# Designing a minibinder for ribosomal protein L17

The target is 50S ribosomal protein L17 from Gammaproteobacteria.

Target sequence: MRHRSGKKHYNRTSSHRKAMFMNLSQALIENHTIKTTLTKAKGLRTYVEPLITLCKQDNDARRKLVFSRIRCKKTSKKLFEVVAPALKDRPGGYLRVIKRGFRPGDKAPAAQIEFVKENVSDSEELESLTEETA

Starting binder sequence: QDEEEEYYDEIYAQGLVEFMDELEERGYNSKNAEKIFKFMPKFEKFLDDFIEEMEEDPEIDYSNLKEAREEFVDELLQ

In silico complex, binder last:
């Protein structure tokens, strides 16, 4: 008979929290818009926006720094090759957080976080068009 | 999926937001991306450690975290 229970196994909760923003970042960059809680959306903005600024200059040091935060080659590559070039003319404020009421089950404030476009009206029209072009 | 994990995930996220708010008050913003990038991992470690204390001690709450964060920022920037 074998048990792990001879010692208490301390939980990996801090690893989970570190992975949370890496996973949210990957989802945001892949999908361009995601829904989450208001707090997580605001936190994700603080996590991702400095990375986007760093990605505007593409060199080995910057690629290593960004990869150390995202830990996904595909996502890091997209940041450097697609996301940062699209936002090159914007000095900051690359992401906007849109309040979306409250989640039905747990009453947490909901939000949508997405990349700003060069034109704010394009963002408003994009919602009606994007679902057809995917 | 776990409500308890979600609660601490929210505290972690709120801590990052308030850290950035404090940095902005001190003159650091998205234009200082390289400095912010160096500060963030240090604060994230502090935040993880503090939340671990909150998980172990129910008398430690968010007001204690808020106070400790302000001290952390003072030490980080000086």
């Amino acid at each position: 008979m074998r048990h792990r229970s001879g010692k208490k196994h301390y939980n990996r909760t801090s690893s989970h929290r570190k992975a949370m923003f890496m996973n949210l970042s990957q989802a945001l960059i892949e999908n361009h818009t995601i829904k989450t809680t208001l707090t997580k959306a605001k936190g994700l903005r603080t996590y991702v926006e400095p990375l986007i600024t760093l990605c505007k200059q593409d060199n080995d040091a910057r690629r290593k720094l960004v990869f150390s935060r995202i830990r996904c080659k595909k996502t890091s590559k997209k940041l450097f090759e697609v996301v940062a070039p699209a936002l090159k003319d914007r000095p900051g404020g690359y992401l906007r957080v849109i309040k979306r009421g409250f989640r039905p089950g747990d009453k947490a404030p909901a939000a949508q976080i997405e990349f700003v476009k060069e034109n704010v009206s394009d963002s408003e029209e994009l919602e009606s068009l994007t679902e057809e072009t995917a | 999926q776990d409500e308890e994990e979600e609660y601490y995930d929210e505290i972690y996220a709120q801590g990052l937001v308030e850290f950035m708010d404090e940095l902005e008050e001190r003159g650091y913003n998205s234009k200082n991306a390289e400095k912010i990038f160096k500060f963030m991992p240090k604060f994230e470690k502090f935040l993880d450690d503090f939340i671990e204390e909150m998980e172990e001690d129910p008398e430690i709450d968010y007001s204690n975290l808020k106070e400790a964060r302000e001290e952390f920022v003072d030490e980080l920037l000086q």

All structures and binding effects described here are computed, not measured.

## Variant 1: Q14→M, M40→V and P41→S

Do these substitutions weaken the interaction with the target?

Prediction: Yes, they weaken it greatly. In the starting binder, Q14 on helix 1 grazes target T39. On helix 2, M40 and P41 graze target R69, with M40 also near target T46. The variant cannot be placed reliably on the target, and such faint contacts do not explain why. The starting design remains the current lead.

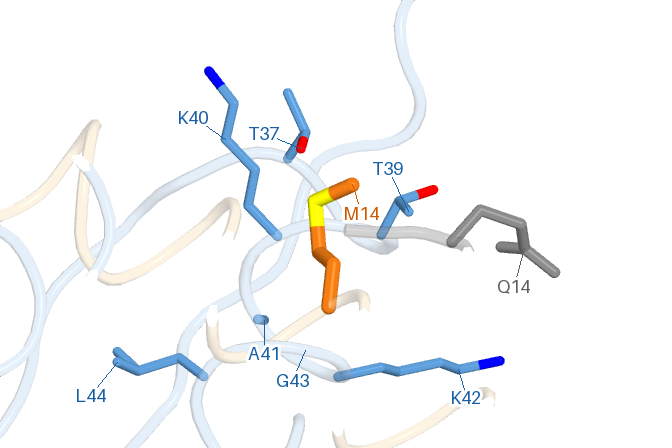
Q14→M laid onto the earlier design's pose, with the old side chain gray, the new one orange and target residues, including T39, K40 and K42, blue. Dashes in these pictures mark polar contacts in a single prediction; some don't hold up in repeat predictions, and the text doesn't count them.

## Variant 2: F37→L and E44→K

Does this variant bind more tightly or more loosely than the current lead?

Prediction: More loosely. On helix 2, binder F37 rests against target L51, L54, L65 and R69, and leucine keeps the contacts with those three leucines. Binder E44 forms a salt bridge with target R69, whereas lysine lies against target Y47. The lost charge pair is a plausible cost, though neither substitution is tested alone. Neither is kept.

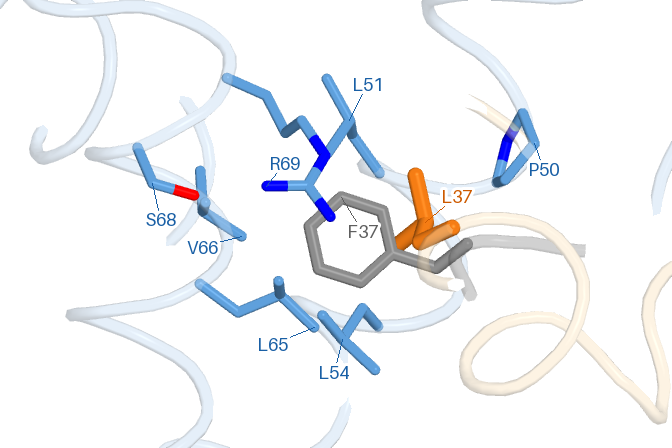
F37→L among target P50, L51, L54, L65 and R69.

## Variant 3: E52→K and E56→R

What is the expected binding outcome of these two charge reversals?

Prediction: Probably unchanged binding. Late in helix 2, binder E56 hydrogen-bonds to target Y10, which binder E52 only brushes. Neither replacement holds a steady contact, suggesting that this edge of the interface contributes little here. The current lead stays.

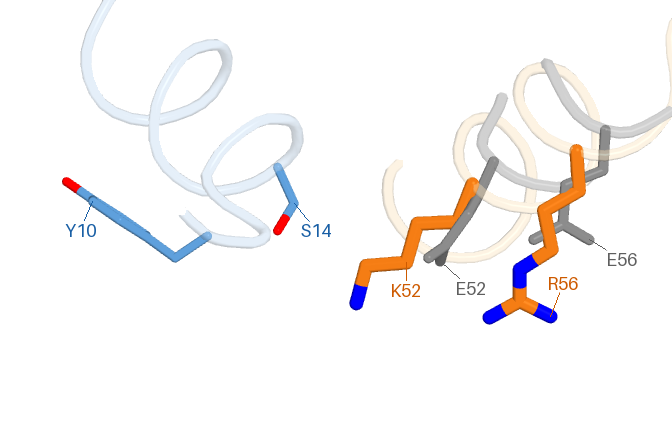
E52→K and E56→R with target Y10 and S14.

## Variant 4: E10→D, P41→A and E52→P

How does this variant bind compared with the current lead?

Prediction: About as well. Binder E10, on helix 1, hydrogen-bonds to target T37 and T39, while the shorter aspartate merely rests against T39. Binder positions 41 and 52 remain marginal contacts. Target R17 loses its salt bridge to binder D48 and its packing with binder I51, but pairs with binder D9, which may compensate. The substitutions are not carried forward.

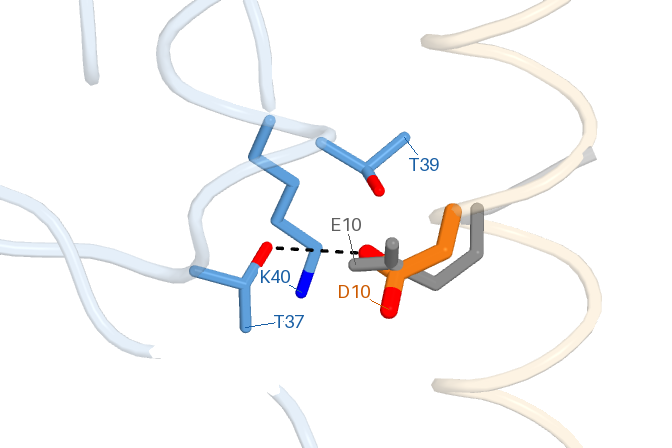
E10→D beside target T37, T39 and K40.

## Variant 5: E6→R, E10→K and L16→R

What's the binding outcome of these helix 1 substitutions?

Prediction: A large reduction. In the current lead, E6 forms salt bridges with target K40 and R103, E10 lies against target K40, and L16 meets target F21. The variant has no dependable bound arrangement. Repulsion between the added positive charges and this basic surface is a likely cause, and all three substitutions are dropped.

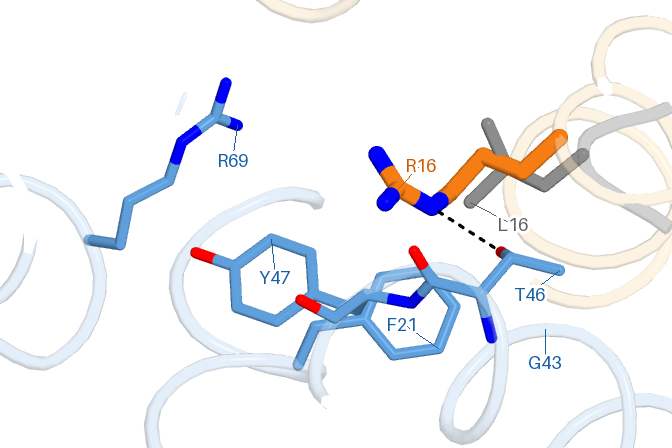
L16→R with target F21, G43, T46, Y47 and R69.

## Variant 6: E10→D and E44→K

Does this variant represent an improvement in binding?

Prediction: No, a large regression. The modelled complex is too uncertain to show contacts. Earlier, D10 gave up the binder's hydrogen bonds to target T37 and T39, and K44 gave up its salt bridge to target R69. Each appeared in a variant that still docked, so loosening both helices together may be more than the interface tolerates. The current lead is retained.

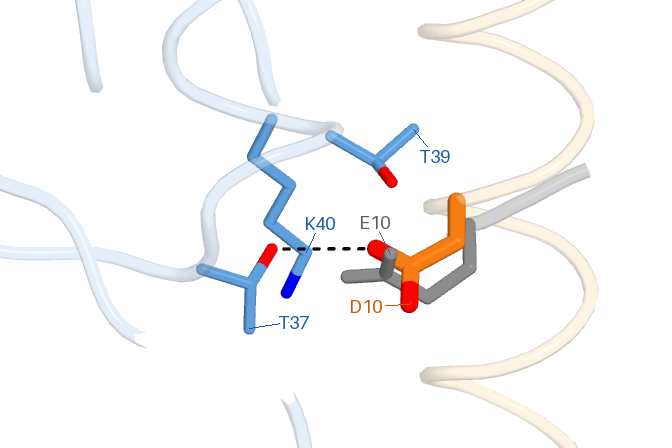
E10→D shown with target T37, T39 and K40.

## Variant 7: D9→M and E55→K

Does replacing these two acidic residues weaken the interaction?

Prediction: Yes, it does. On helix 1, methionine trades binder D9's hydrogen bond to target H16 for packing along target H16, R17 and M20. On helix 2, binder K55 puts a positive charge beside target R17, where E55 made a salt bridge. Binder E52 takes over that pairing, but binder E6 loses its bridge to target R103. The lost polar contacts may outweigh the added packing, and the variant is set aside.

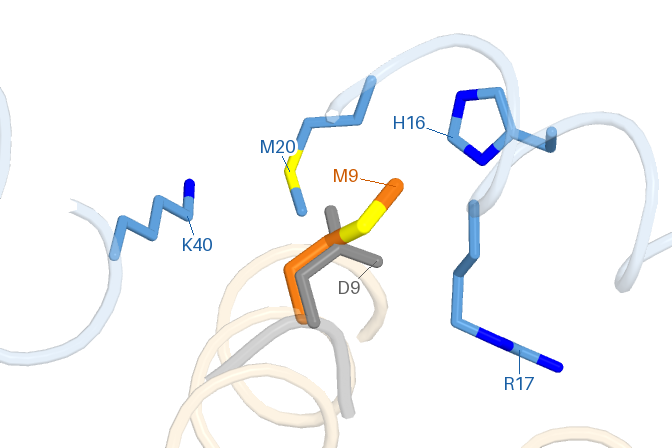
D9→M beside target H16, R17, M20 and K40.

## Variant 8: D9→L and F37→H

Is binding tighter or looser with this pair than in the current lead?

Prediction: Looser. Binder L9 lies against target R17 and M20 but lacks the hydrogen bond to target H16. Binder H37 hydrogen-bonds to the backbone of target P50 and L51, yet loses touch with target L65. A nonpolar residue near basic ones, or a polar ring among leucines, could each be a mismatch. Neither is adopted.

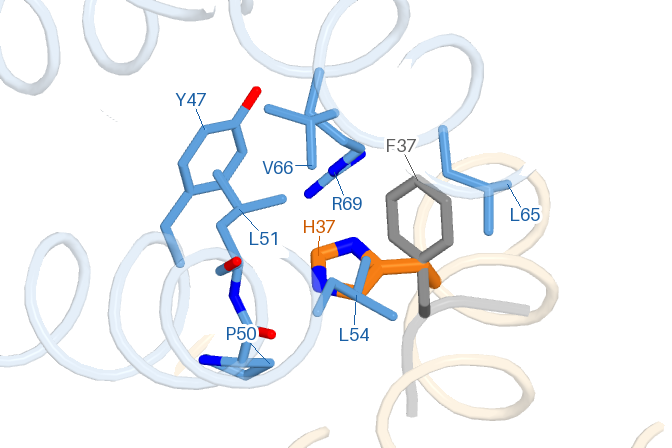
F37→H among target P50, L51, L54, L65 and R69.

## Variant 9: A13→E and E44→D

What binding outcome is expected from these substitutions?

Prediction: Probably much diminished binding. No reliable placement emerges. Binder A13, on helix 1, sits against target T39 and K40, where glutamate may not fit despite the nearby positive charge. Aspartate at binder position 44 may also be too short to pair well with target R69. The current lead is unchanged.

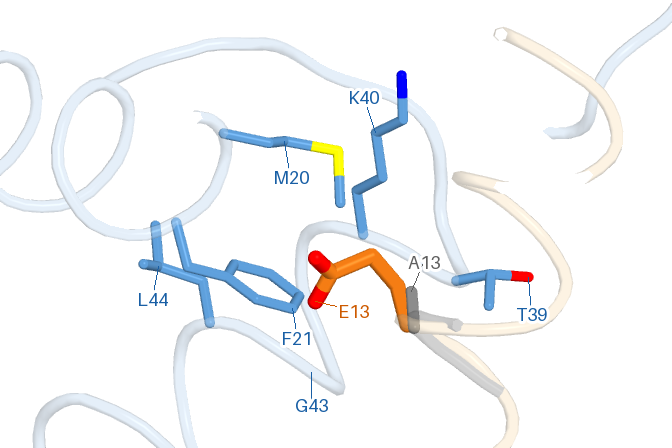
A13→E laid onto the earlier design's pose, near target M20, F21, T39 and K40.

## Variant 10: D9→E and A33→P

How does binding of this variant compare with that of the current lead?

Prediction: It binds more tightly. Binder E9 gives up the hydrogen bond to target H16, stays against target M20 and gains a salt bridge with target K40. Binder P33 touches target P50, T53 and L54, as alanine did. The longer acid's reach may help, as may proline's rigidity early in helix 2. Both are carried forward in the new current lead.

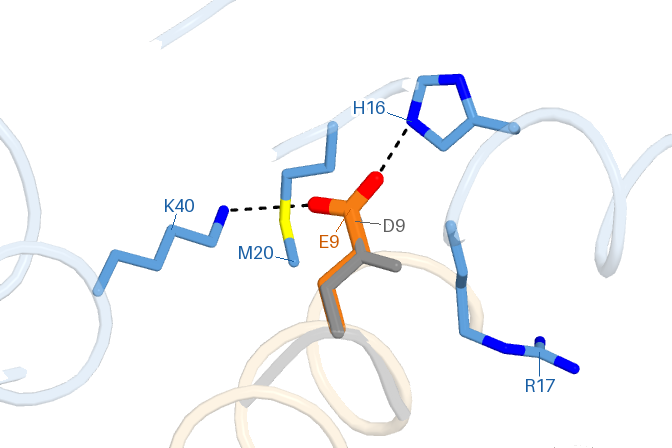
D9→E with target H16, R17, M20 and K40.

## Variant 11: F37→V and E55→K

What's the binding outcome of these helix 2 substitutions?

Prediction: An improvement. Binder V37 keeps phenylalanine's contacts with target P50, L51, L54, L65 and R69. Binder E34, K38 and M40 gain contacts with target L54, L65 and R69 respectively, although binder P33 leaves target P50. A smaller nonpolar side chain may let the helix settle closer.

Binder K55 again replaces a salt bridge to target R17 with a like charge, as in the weaker variant 7. That makes valine the likelier contributor, without isolating it. This variant, with both substitutions, becomes the current lead.

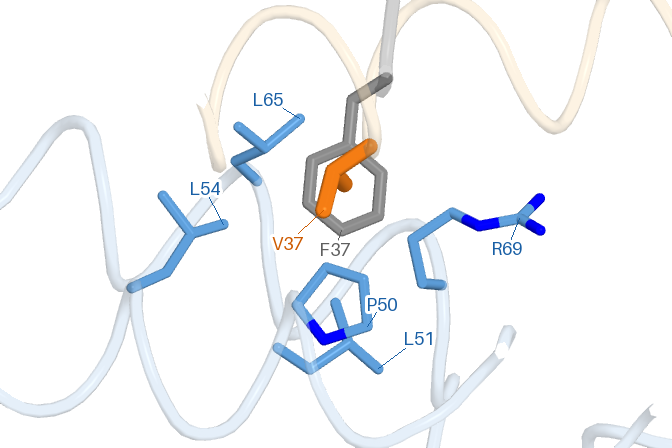
F37→V among target P50, L51, L54, L65 and R69.

## Variant 12: E4→Q, E9→W and V17→Y

Do these helix 1 substitutions improve binding?

Prediction: No, they cause a large regression. Binder W9 spreads over target R17, M20 and K40 but cannot keep the salt bridge to K40. Binder Y17 meets target K42, as valine did, and position 4 has no steady contact either way. Binder E5 also loses a salt bridge with target R17. Added bulk and reduced negative charge may both hurt, and none of the three is kept.

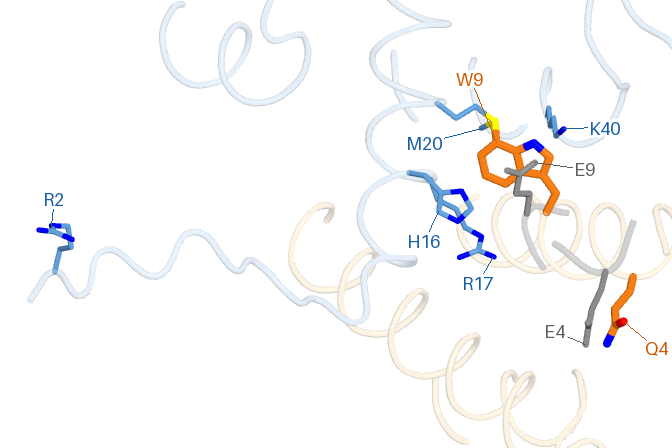
E9→W and E4→Q with target R2, H16, R17, M20 and K40.

## Variant 13: E9→D, L16→W and F46→W

Do these substitutions weaken the binder's hold on the target?

Prediction: No, the interaction tightens. Where binder L16 contacted only target F21, tryptophan also reaches target G43 and Y47 and hydrogen-bonds to target T46. Binder M40 shifts from target R69 to Y47. Binder position 9 returns to aspartate and loses its bridge to target K40, while position 46 still makes no steady contact. The broad ring of W16 is the most plausible source of the gain, though it is not tested alone. All three substitutions enter the current lead.

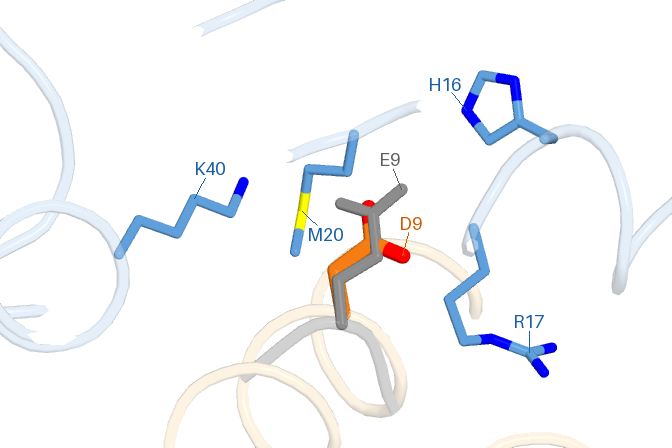
E9→D near target H16, R17, M20 and K40.

## Variant 14: E6→W, M40→H and I51→Q

Would this variant bind more tightly or more loosely than the current lead?

Prediction: Far more loosely. Binder W6 forfeits the salt bridges to target K40 and R103 and finds no steady partner. Binder H40 keeps target Y47 and adds R69, while binder Q51 hydrogen-bonds to target R17 in place of isoleucine's packing. Binder E52 also loses its salt bridge with that arginine. The new contacts apparently cannot repay the lost charge pairs, and the current lead stands.

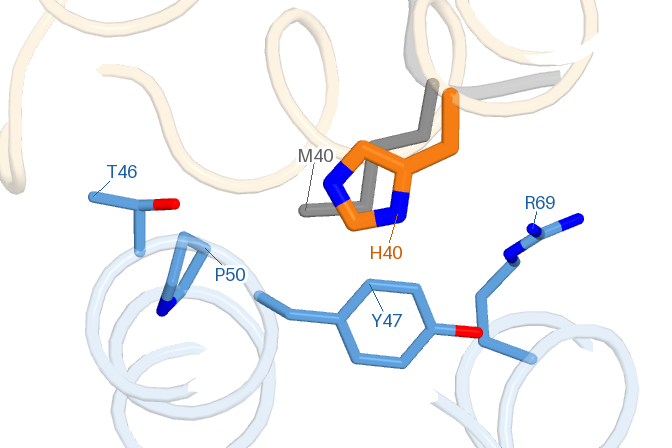
M40→H with target T46, Y47, P50 and R69.

## Variant 15: P41→S and I51→L

What is the expected effect of this pair on binding?

Prediction: Probably greatly diminished binding. Binder S41 gains a hydrogen bond to target R69, but L51 only skims target R17, which loses its salt bridges to binder D48 and E52. Disruption there may matter, although variant 4 tolerated similar losses when another acid stepped in. Serine at position 41 also appears in the much weaker variant 1, so either substitution could be responsible. Both are dropped.

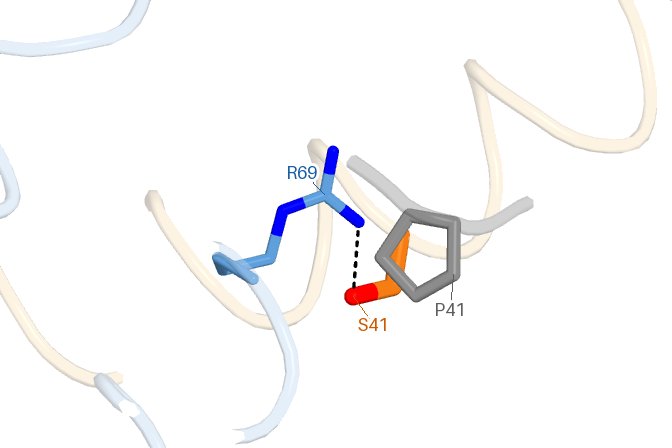
P41→S beside target R69.

## Variant 16: Y8→F and Y12→W

Do these aromatic exchanges on helix 1 represent an improvement in binding?

Prediction: No, a regression. Binder position 8 only brushes target R17 with either ring. Binder W12 keeps tyrosine's contacts with target R17 and F21 but loses target M20, and binder D48 loses its salt bridge to target R17. The larger ring may fit this patch less well. Neither substitution is carried forward.

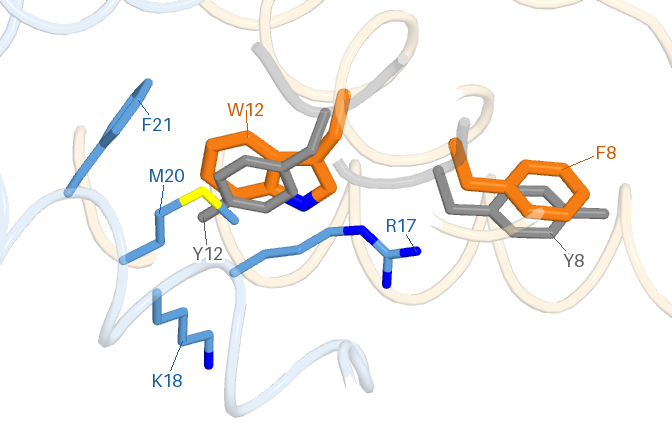
Y12→W and Y8→F with target R17, K18, M20 and F21.

## The final design

The best design overall is variant 13, predicted to bind far better than the start. It carries L16→W, A33→P, F37→V, F46→W and E55→K, with position 9 back at its original aspartate.

Final binder sequence: QDEEEEYYDEIYAQGWVEFMDELEERGYNSKNPEKIVKFMPKFEKWLDDFIEEMKEDPEIDYSNLKEAREEFVDELLQ

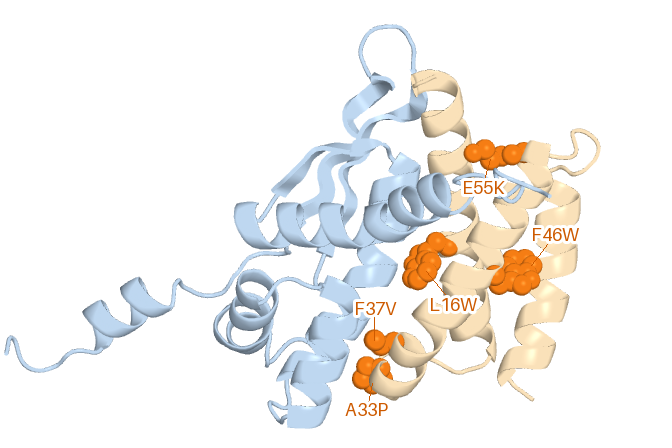
The whole final complex, with the target pale blue, the binder pale orange and the side chains that differ from the start as orange spheres.

## What this target wants from a binder

The predictions favor a nonpolar contact surface bordered by acidic residues. Because every variant combines substitutions, preferences at single positions are inferences.

On helix 1, they favor W16 against target F21, G43, T46 and Y47, Y12 against target R17, M20 and F21, and a small A13 beside target T39 and K40. On helix 2, they favor compact P33 and V37 on the target's leucine-rich patch around L54.

Around this core, the favored binder pairs E6 with target K40 and R103, E44 with target R69, and D48 and E52 with target R17, which binder I51 also contacts. It keeps an acid at position 9 and uses E10 to hydrogen-bond to target T37 and T39. The far end of helix 2 seems more tolerant of positive charge.

The predictions argue against making helix 1's contact face basic, placing hydrophobic residues at binder positions 6 or 9, enlarging Y12 or A13, or shortening E44 or reversing its charge. Variants that replace binder M40 or introduce S41 also fare poorly, so a new contact alone is no assurance of better predicted binding.